Designing a Minibinder Against a Ribonuclease Inhibitor-Like Protein: Notes on Single Substitutions

The target is a ribonuclease inhibitor-like protein from the fish Megalobrama amblycephala; the chain used here may be only one domain of it. Proteins of this family are built from leucine-rich repeats, in which strands and helices alternate.

Target sequence: MSFNDLQDSGVKLLSDGLKSPNCQLEKLRLCGCKVTDIGCGYLASALRSNPSHLRELDLRGNNLGESGVKMLSDLLNDPNCTLNKFMYVEQ

The binder is a minibinder, a small helical protein of 63 residues.

Starting design: SKKAEALLLLAKALTIPDPEAGKKAADILNEALEDEDISEEEIEKKMKEAEAILEEAEKKSNQ

Backbone model:
């Protein structure tokens, strides 16, 4: 019943919401929410394929791994993606 | 666990048929989720605010 086991499931639901044509969210902040490379995959898929207005993604305080970071950082170079700021390192 | 509940409510806010209400609710929850050290009391307060917005939007969708 602990939500810690559901954090990537929560991110999947958020990703489905980001695909919604009704979504007008411009900034998504999930700091310290136990997002992993699995959650990063969900977010990357949503942001490549939807009419999202999302410009900023803040995932500081999570353990994304090299794979997760790469998946989301690649979006900054994708001309079809609206994302222009991705934060994942606290420093 | 309040962060987990806030995430689920945020997901709901993104899908509702009233995009202005959805954005208002999502912005409130997003503000709460920006602070890693936010208290559970503060999260619950923000959740109540967001829930009220979504509840009003749901009434409109039932017309």
């Amino acid at each position: 019943m602990s939500f810690n086991d559901l954090q990537d499931s929560g991110v999947k639901l958020l990703s489905d919401g980001l695909k919604s044509p009704n979504c007008q969210l411009e900034k998504l902040r999930l700091c310290g929410c136990k997002v992993t490379d699995i959650g990063c995959g969900y977010l990357a898929s949503a942001l490549r394929s939807n009419p999202s207005h999302l410009r900023e993604l803040d995932l500081r305080g999570n353990n994304l791994g090299e794979s997760g970071v790469k998946m989301l950082s690649d979006l900054l170079n994708d001309p079809n993606c609206t994302l222009n700021k991705f934060m994942y390192v606290e420093q | 666990s309040k962060k987990a509940e806030a995430l689920l409510l945020l997901a709901k806010a993104l899908t509702i048929p009233d995009p202005e209400a959805g954005k208002k609710a999502a912005d409130i929850l997003n503000e709460a989720l920006e602070d890693e050290d936010i208290s559970e009391e503060e999260i619950e307060k923000k959740m109540k605010e967001a829930e009220a917005i979504l509840e009003e939007a749901e009434k409109k969708s039932n017309q």

All structures and all outcomes below were computed; nothing was measured at the bench.

The site on the target has three characters. Its helices offer a greasy surface, with Leu13, Leu14 and Leu18 beside the small residues Gly10 and Gly17. Its strand residues Lys27, Leu28 and Arg29 offer exposed backbone and one prominent positive charge. Its loops, including Asn22, Gln24, Cys31 and Gly32, are mostly polar, with Glu90 adding a negative charge nearby.

The starting design met this site with its first two helices. In helix 1, binder Leu10, Ala11 and Leu14 lay against the target's leucines, while the side chain of binder Lys3 hydrogen-bonded to the backbone of Cys31. In the following loop, the backbone of binder Ile16 hydrogen-bonded to Asn22. In helix 2, binder Asn30 reached the backbone of Lys27 and Arg29, and binder Glu34 formed a salt bridge with Arg29. Each candidate below carried one substitution and was compared with the best design so far.

1. The first candidate carried Leu8→Tyr, in helix 1 of the binder. Leu8 sat at the edge of the interface, making only marginal contact with target Gly10 and Leu13. Tyrosine is larger and aromatic, and brings a hydroxyl group. The substitution is predicted to be neutral, so the starting design remained the best design so far. Tyr8 did make fuller contact with Gly10 and Leu13, but the added contact brought no predicted gain, perhaps because it lay at the rim.

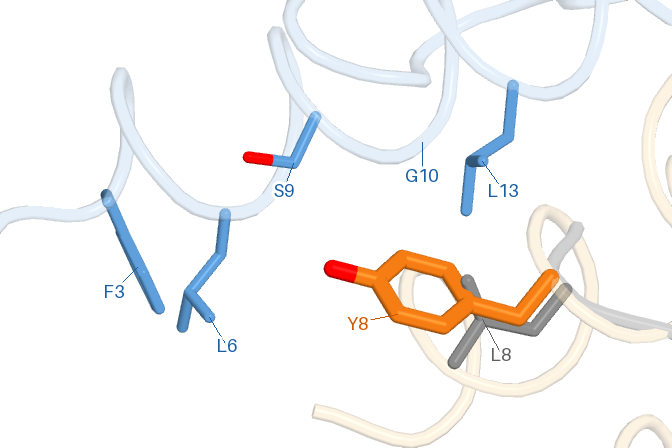
Close-up of Leu8→Tyr, with the old side chain in gray, the new one in orange and target residues including Gly10 and Leu13 in blue. Dashes in these pictures mark polar contacts in a single prediction; a bond that most other predictions lack is treated as absent in the text.

2. The next substitution was Glu36→Pro, in the loop after helix 2. Glu36 rested against target Cys31 and Gly32, and its negative charge lay close to that of target Glu90. Proline removes the charge and stiffens the chain. By the score, the candidate was level with the best design so far, which stayed unchanged. Pro36 kept contact with Cys31 but not Gly32. Relief from the like charge and loss of some contact may have offset each other.

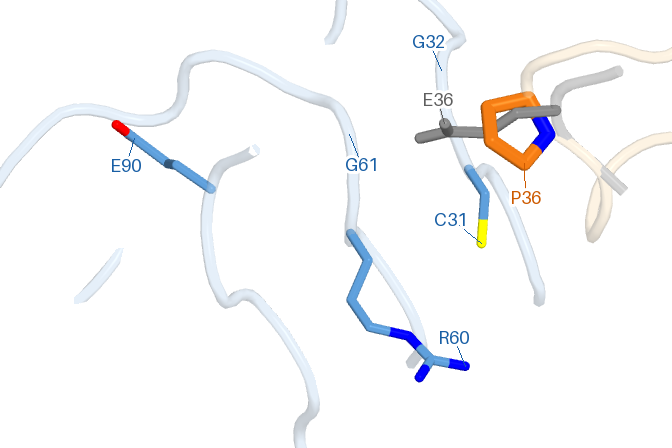
Close-up of Glu36→Pro, with target residues Cys31, Gly32, Arg60, Gly61 and Glu90.

3. Leu33→Ala came next, in helix 2. The listed contact of Leu33 was a hydrogen bond between its own backbone and the backbone of target Cys31; its side chain had no steady contact of its own. Alanine trims that side chain to a single methyl. The effect on affinity is expected to be neutral, and the substitution was not carried forward. Ala33 touched Arg29, while the backbone hydrogen bond was no longer listed. The small new contact may have made up for that loss.

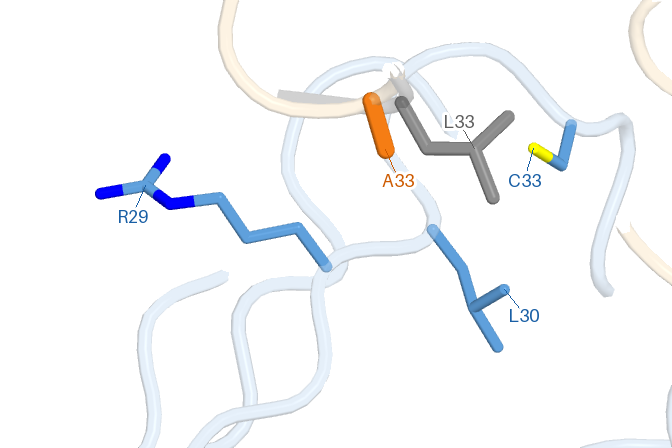
Close-up of Leu33→Ala, with target residues Arg29, Leu30 and Cys33.

4. In the fourth candidate, Pro19→Ala changed the start of helix 2. Pro19 lay against target Gln24, a polar loop residue. Alanine is smaller and lacks the proline ring. This too is predicted to be neutral, and the best design so far kept its proline. Ala19 still touched Gln24, so the ring itself seems to have added little to this contact.

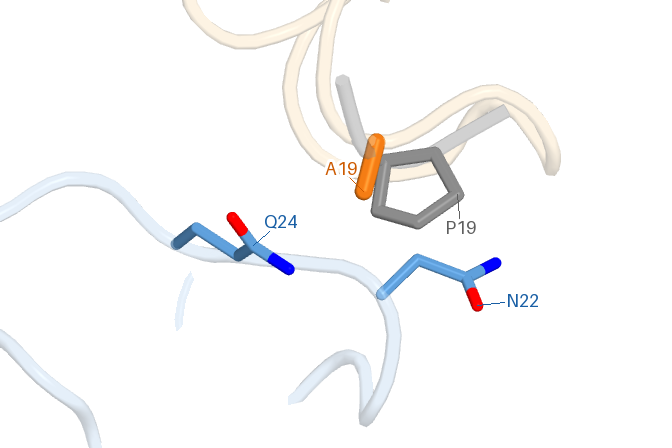
Close-up of Pro19→Ala, with target residues Asn22 and Gln24.

5. Pro17→Asp was made in the loop between helices 1 and 2. Pro17 had only a slight contact with target Asn22. Aspartate swaps a rigid, nonpolar residue for a charged one beside a polar neighbor. The candidate was neither superior nor inferior by the score, so Pro17 stayed. Asp17 touched Asn22 just as lightly and formed no listed hydrogen bond, which fits a position with little influence on predicted binding.

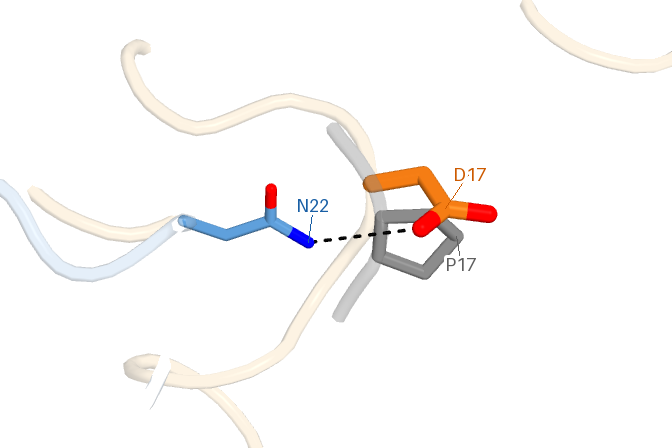
Close-up of Pro17→Asp, with target residue Asn22.

6. Position 19 was then revisited with Pro19→Met. The proline's contact was again with target Gln24, and methionine offers a longer, flexible, nonpolar side chain. Predicted affinity was about the same, and the best design so far did not change. Met19 reached both Asn22 and Gln24, and binder Asn30 gained contact with Arg29, but the backbone hydrogen bond from binder Ile16 to Asn22 was lost. Gains and losses plausibly balanced.

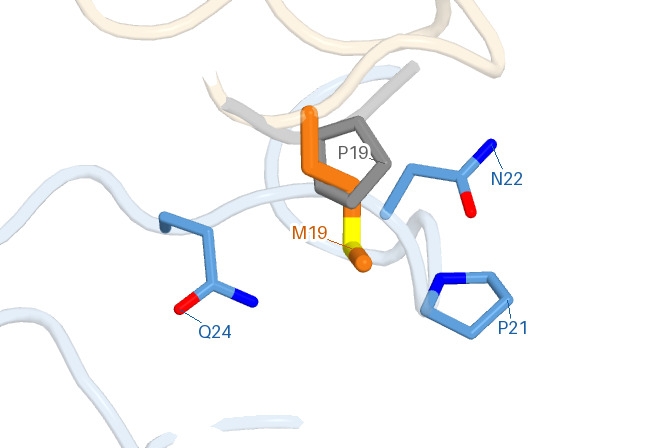
Close-up of Pro19→Met, with target residues Pro21, Asn22 and Gln24.

7. Glu34→Ser was a substitution in helix 2. Glu34 lay against target Arg29 and formed a salt bridge with it, pairing opposite charges. Serine is short, polar and uncharged, so it cannot keep that bridge. The substitution is predicted to be beneficial, and it was carried forward: the best design so far now had Ser34. The new residue still touched Arg29, without the charge pairing. The contacts do not explain the gain; a smaller side chain may simply fit better here.

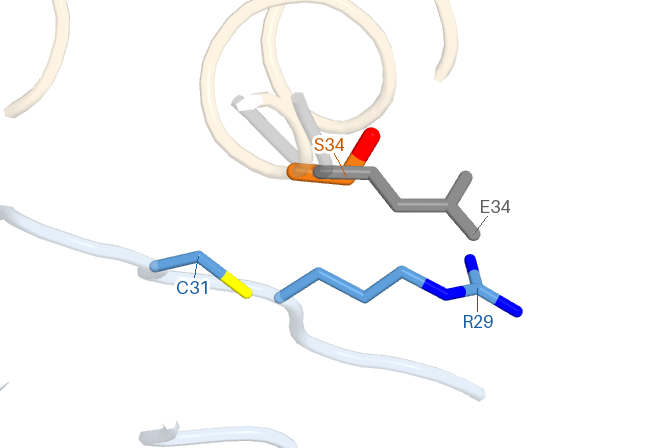
Close-up of Glu34→Ser, with target residues Arg29 and Cys31.

8. With Ser34 in place, Leu7→Ile was tried in helix 1. Leu7 packed against target Gly10 and Leu30. Isoleucine has the same number of carbons and is just as greasy, but it branches closer to the backbone. It is expected to enhance affinity, and Ile7 joined Ser34 in the best design so far. Ile7 kept both contacts and added Cys33. The different shape probably filled this nonpolar spot more fully.

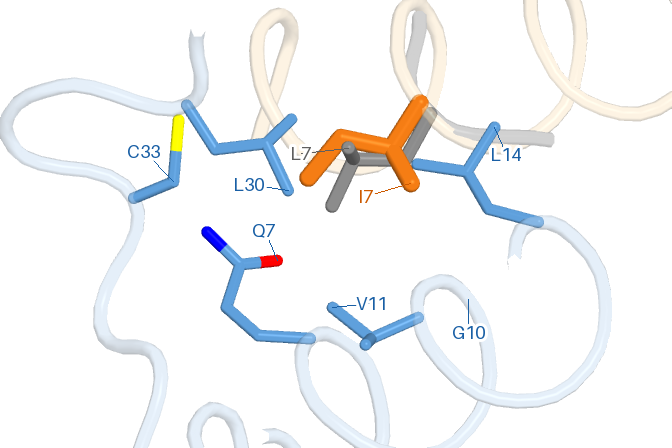
Close-up of Leu7→Ile, with target residues Gln7, Gly10, Val11, Leu14, Leu30 and Cys33.

9. The loop residue Ile16 was the next to change, with Ile16→Leu. Its contact was a hydrogen bond from its backbone to target Asn22, not one made by its side chain. The swap keeps size and greasiness while moving the branch point. The prediction is neutral, and Ile16 was retained. Leu16 made the same backbone hydrogen bond, as might be expected when the side chain takes no direct part.

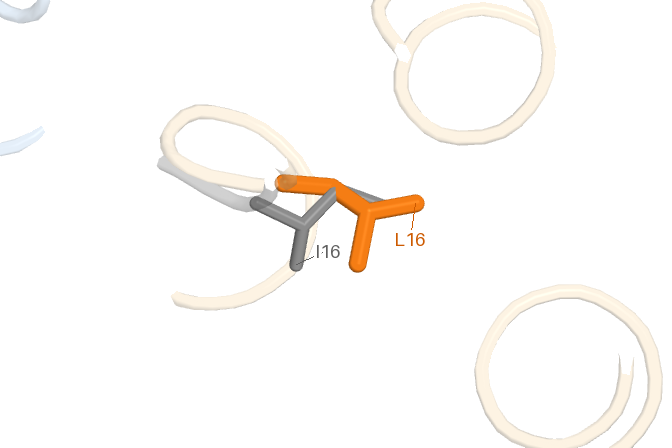
Close-up of Ile16→Leu, where no target residue is close enough to be drawn.

10. Ile16→Phe tested a much larger, aromatic side chain at the same loop position, where the backbone again held target Asn22. This candidate also ranked level with the best design so far, which went forward unaltered. Phe16 preserved its own backbone hydrogen bond, although the neighboring one from binder Thr15 to Asn22 disappeared. That loss was evidently not costly in the prediction, and the ring itself gained no listed contact.

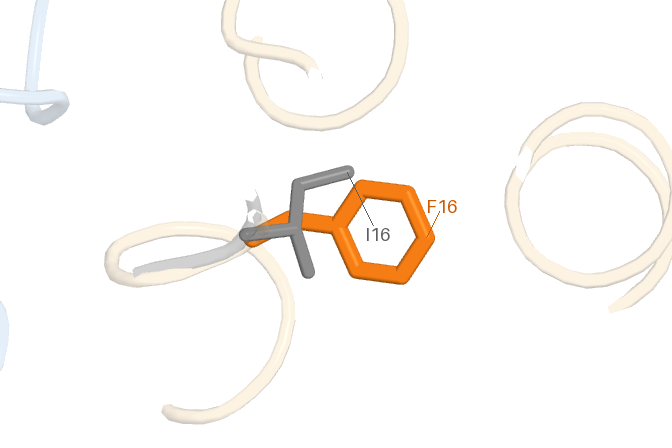
Close-up of Ile16→Phe, where no target residue is close enough to be drawn.

11. Ala52→Lys lay in helix 3, away from the interface. Ala52 had no steady contact with the target. Lysine is long and positively charged, so it could in principle reach farther. It is predicted to be neutral for binding, and Ala52 was kept. Lys52 made no steady contact either, the simplest explanation for the absence of an effect.

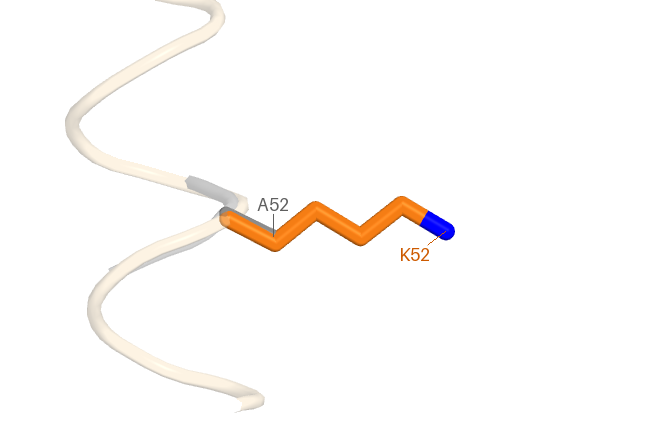
Close-up of Ala52→Lys, where no target residue is close enough to be drawn.

12. Leu33→Tyr returned to helix 2, where the backbone of Leu33 was hydrogen-bonded to the backbone of target Cys31. Tyrosine puts a bulky aromatic ring at this position. The substitution is predicted to be deleterious, and it was dropped. Tyr33 kept the backbone hydrogen bond and packed against Arg29, Leu30 and Cys33, yet binder Ser34 lost its contact with Arg29. The larger ring may have crowded its surroundings, so that more contact did not mean a better prediction.

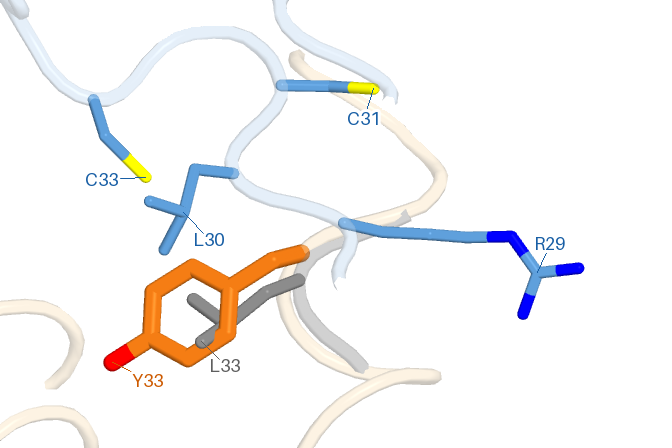
Close-up of Leu33→Tyr, with target residues Arg29, Leu30, Cys31 and Cys33.

13. Asp35→Met was placed in the loop just after helix 2. Asp35 had only a faint contact with target Cys31. Methionine replaces its negative charge with a long nonpolar chain. Affinity is expected to be unchanged, and Asp35 remained. Met35 had no steady contact, and the neighboring binder Glu36 lost its own contact with Cys31. Both contacts were apparently minor ones.

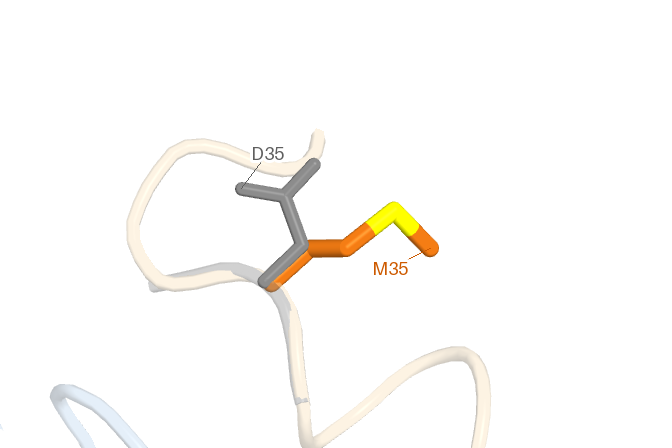
Close-up of Asp35→Met, where no target residue is close enough to be drawn.

14. Position 19 came up once more, now as Pro19→Tyr. Proline rested on target Gln24; tyrosine brings an aromatic ring and a hydroxyl that can hydrogen-bond. By the score, the candidate was neither better nor worse, so the proline stayed. Tyr19 turned to Asn22, packing against it and forming a hydrogen bond, but its contact with Gln24 was gone. One polar neighbor seems to have been exchanged for another.

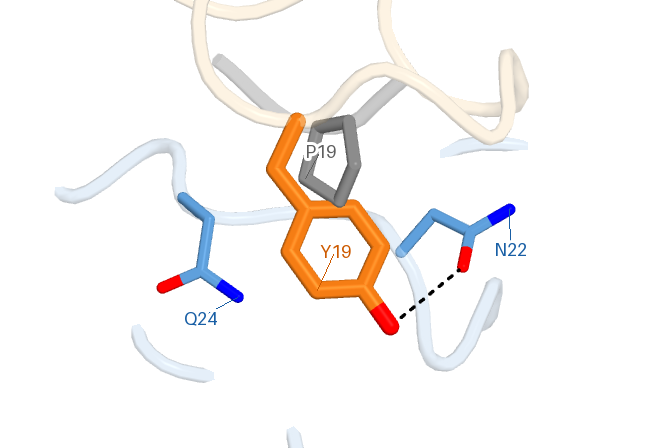
Close-up of Pro19→Tyr, with target residues Asn22 and Gln24.

15. Ser34→Thr made a small change in helix 2. Ser34 touched target Arg29; threonine keeps the hydroxyl and adds one methyl group. The candidate was inferior by the score, and the best design so far kept Ser34. Thr34 still touched Arg29, so the contacts do not account for the decline. The extra methyl may be poorly accommodated, which would agree with the earlier preference for serine over the larger glutamate.

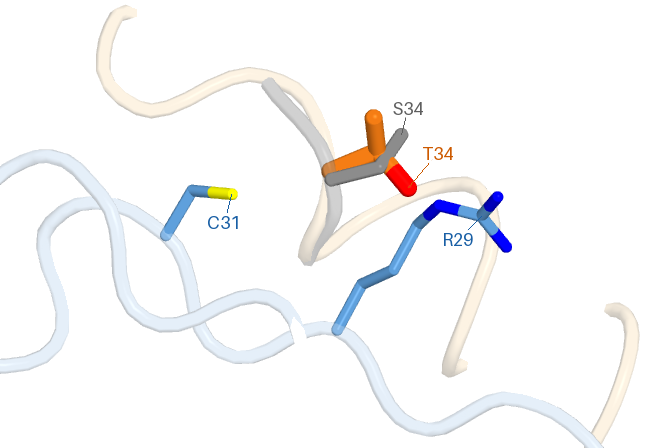
Close-up of Ser34→Thr, with target residues Arg29 and Cys31.

16. Leu33→Ile kept the size and greasiness of the residue whose backbone was bonded to that of target Cys31, but moved the branch nearer to the helix backbone. It is expected to reduce affinity and was not adopted. Ile33 made only weak contact with Arg29, Leu30, Cys31 and Cys33, and the backbone hydrogen bond was lost. So were the side-chain hydrogen bonds from binder Lys3 to the backbone of Cys31 and Gly32, and the contact of binder Ile7 with Leu30. The altered shape probably disturbed how the binder sat.

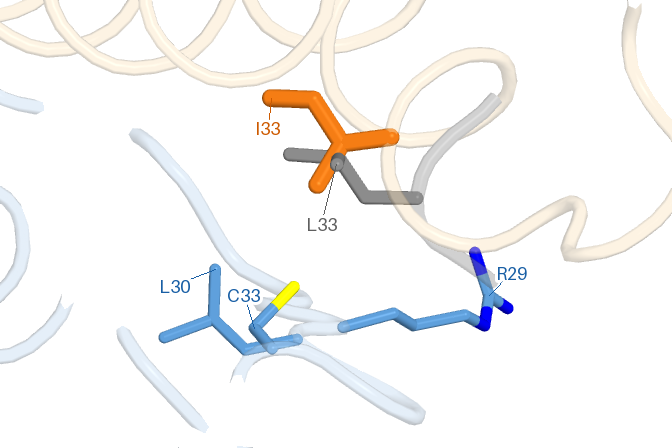
Close-up of Leu33→Ile, with target residues Arg29, Leu30 and Cys33.

17. Asn30→Ser addressed a central residue of helix 2. The side chain of Asn30 hydrogen-bonded to the backbone of target Lys27 and Arg29 and packed against Leu28 and Arg29. Serine is smaller but still able to hydrogen-bond. The substitution is predicted to be beneficial, and Ser30 was added to Ser34 and Ile7 in the best design so far. Ser30 kept the hydrogen bonds to both backbones while giving up the packing, and binder Glu31 gained a salt bridge with Arg29. That new charge pairing may have contributed.

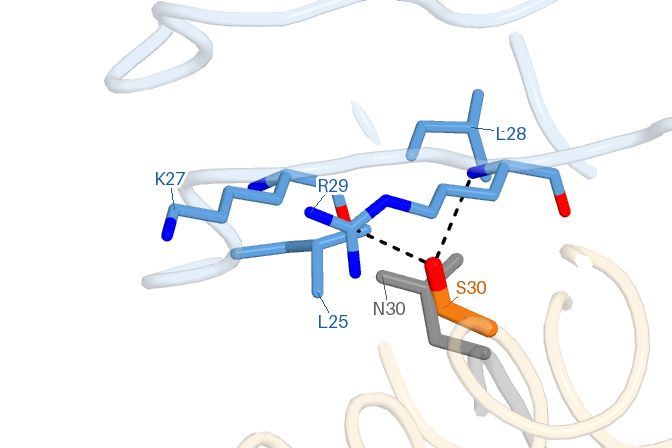
Close-up of Asn30→Ser, with target residues Leu25, Lys27, Leu28 and Arg29.

18. Asp27→Glu lengthened an acidic side chain in helix 2 by one carbon while keeping its charge. Asp27 had only a light contact with target Leu25. The prediction is neutral, and Asp27 was kept. Glu27 touched Leu25 as lightly as before. Elsewhere, binder Lys23 gained a salt bridge with Glu26, binder Ala26 met Leu25 and binder Leu33 met Cys33. Why these additions brought no predicted gain is not clear from the contacts.

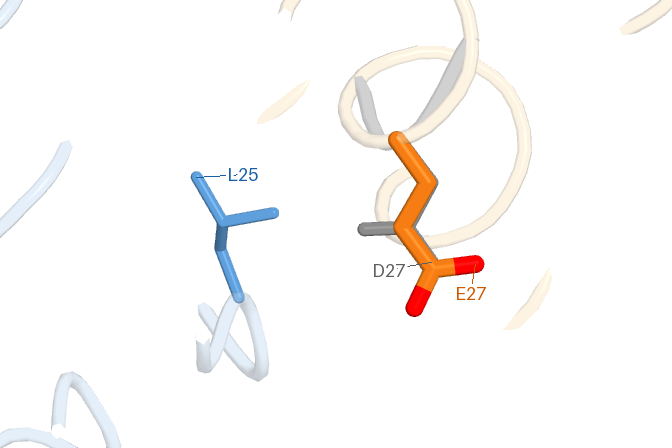
Close-up of Asp27→Glu, with target residue Leu25.

19. Lys24→Glu reversed a charge in helix 2, at a residue with no steady contact with the target. The candidate is predicted to bind about as well as the best design so far, and Lys24 was retained. Glu24 had no steady contact either, so the reversed charge was probably too far from the target to matter much.

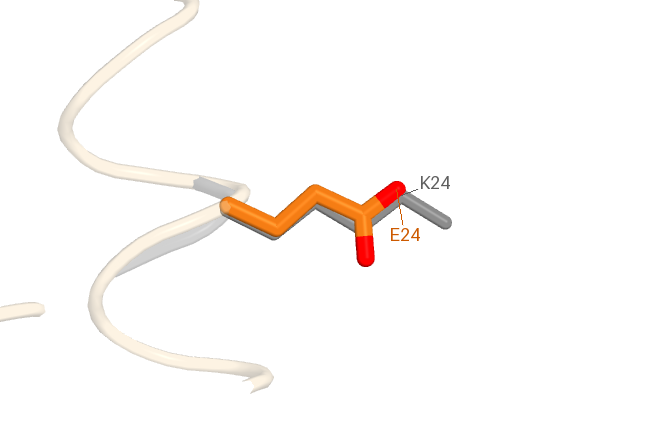
Close-up of Lys24→Glu, where no target residue is close enough to be drawn.

The overall best design therefore carried three substitutions relative to the start: Leu7→Ile, Asn30→Ser and Glu34→Ser. Its predicted improvement over the starting design was large, and its modelled interface was confident.

Final design: SKKAEAILLLAKALTIPDPEAGKKAADILSEALSDEDISEEEIEKKMKEAEAILEEAEKKSNQ

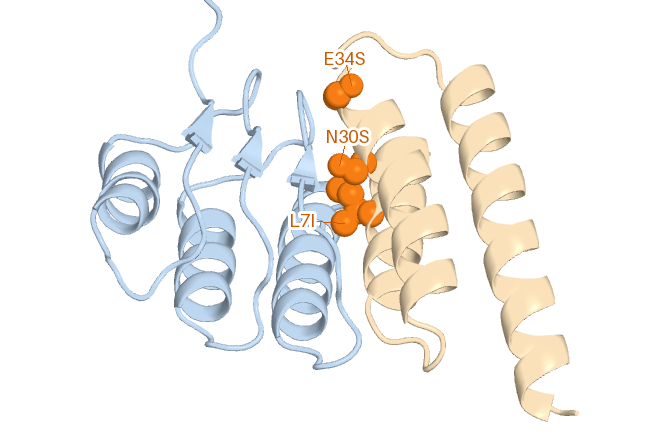
The whole final complex, with the target in pale blue, the binder in pale orange and the side chains that differ from the start as orange spheres.

What does this target want from a binder? For the greasy helical surface, the predictions favor a nonpolar face on helix 1. Ile7 was preferred to leucine there, and binder Leu10, Ala11 and Leu14 covered target Leu13, Leu14 and Leu18. Those last three binder positions were never varied, so their importance is inferred from their contacts alone.

Along the strand, the predictions favor small polar side chains in helix 2. At position 30, serine was preferred to asparagine and still reached the backbone of Lys27 and Arg29. At position 34, serine was preferred to both glutamate and threonine, though the contacts do not show why. A salt bridge with Arg29 is not valuable everywhere: losing the one from position 34 accompanied a gain, as did acquiring one from Glu31.

Position 33 calls for restraint. Leucine was preferred to tyrosine and isoleucine, while alanine was neutral when tried in the starting design. Bulky aromatic or differently branched side chains are best avoided there, even when they promise more contact.

The loop and the start of helix 2 were tolerant. Position 16 accepted leucine or phenylalanine, consistent with its backbone making the bond to Asn22, and position 19 accepted alanine, methionine or tyrosine beside the polar loop. Near Glu90, replacing the like charge of Glu36 with proline was neutral, so removing that charge alone is not a predicted route to improvement. Changes at positions 24 and 52, which lack steady contact, were neutral too. Overall, the predictions favor close attention to fit at positions 7, 30, 33 and 34 over simply adding bulk, charge or contacts.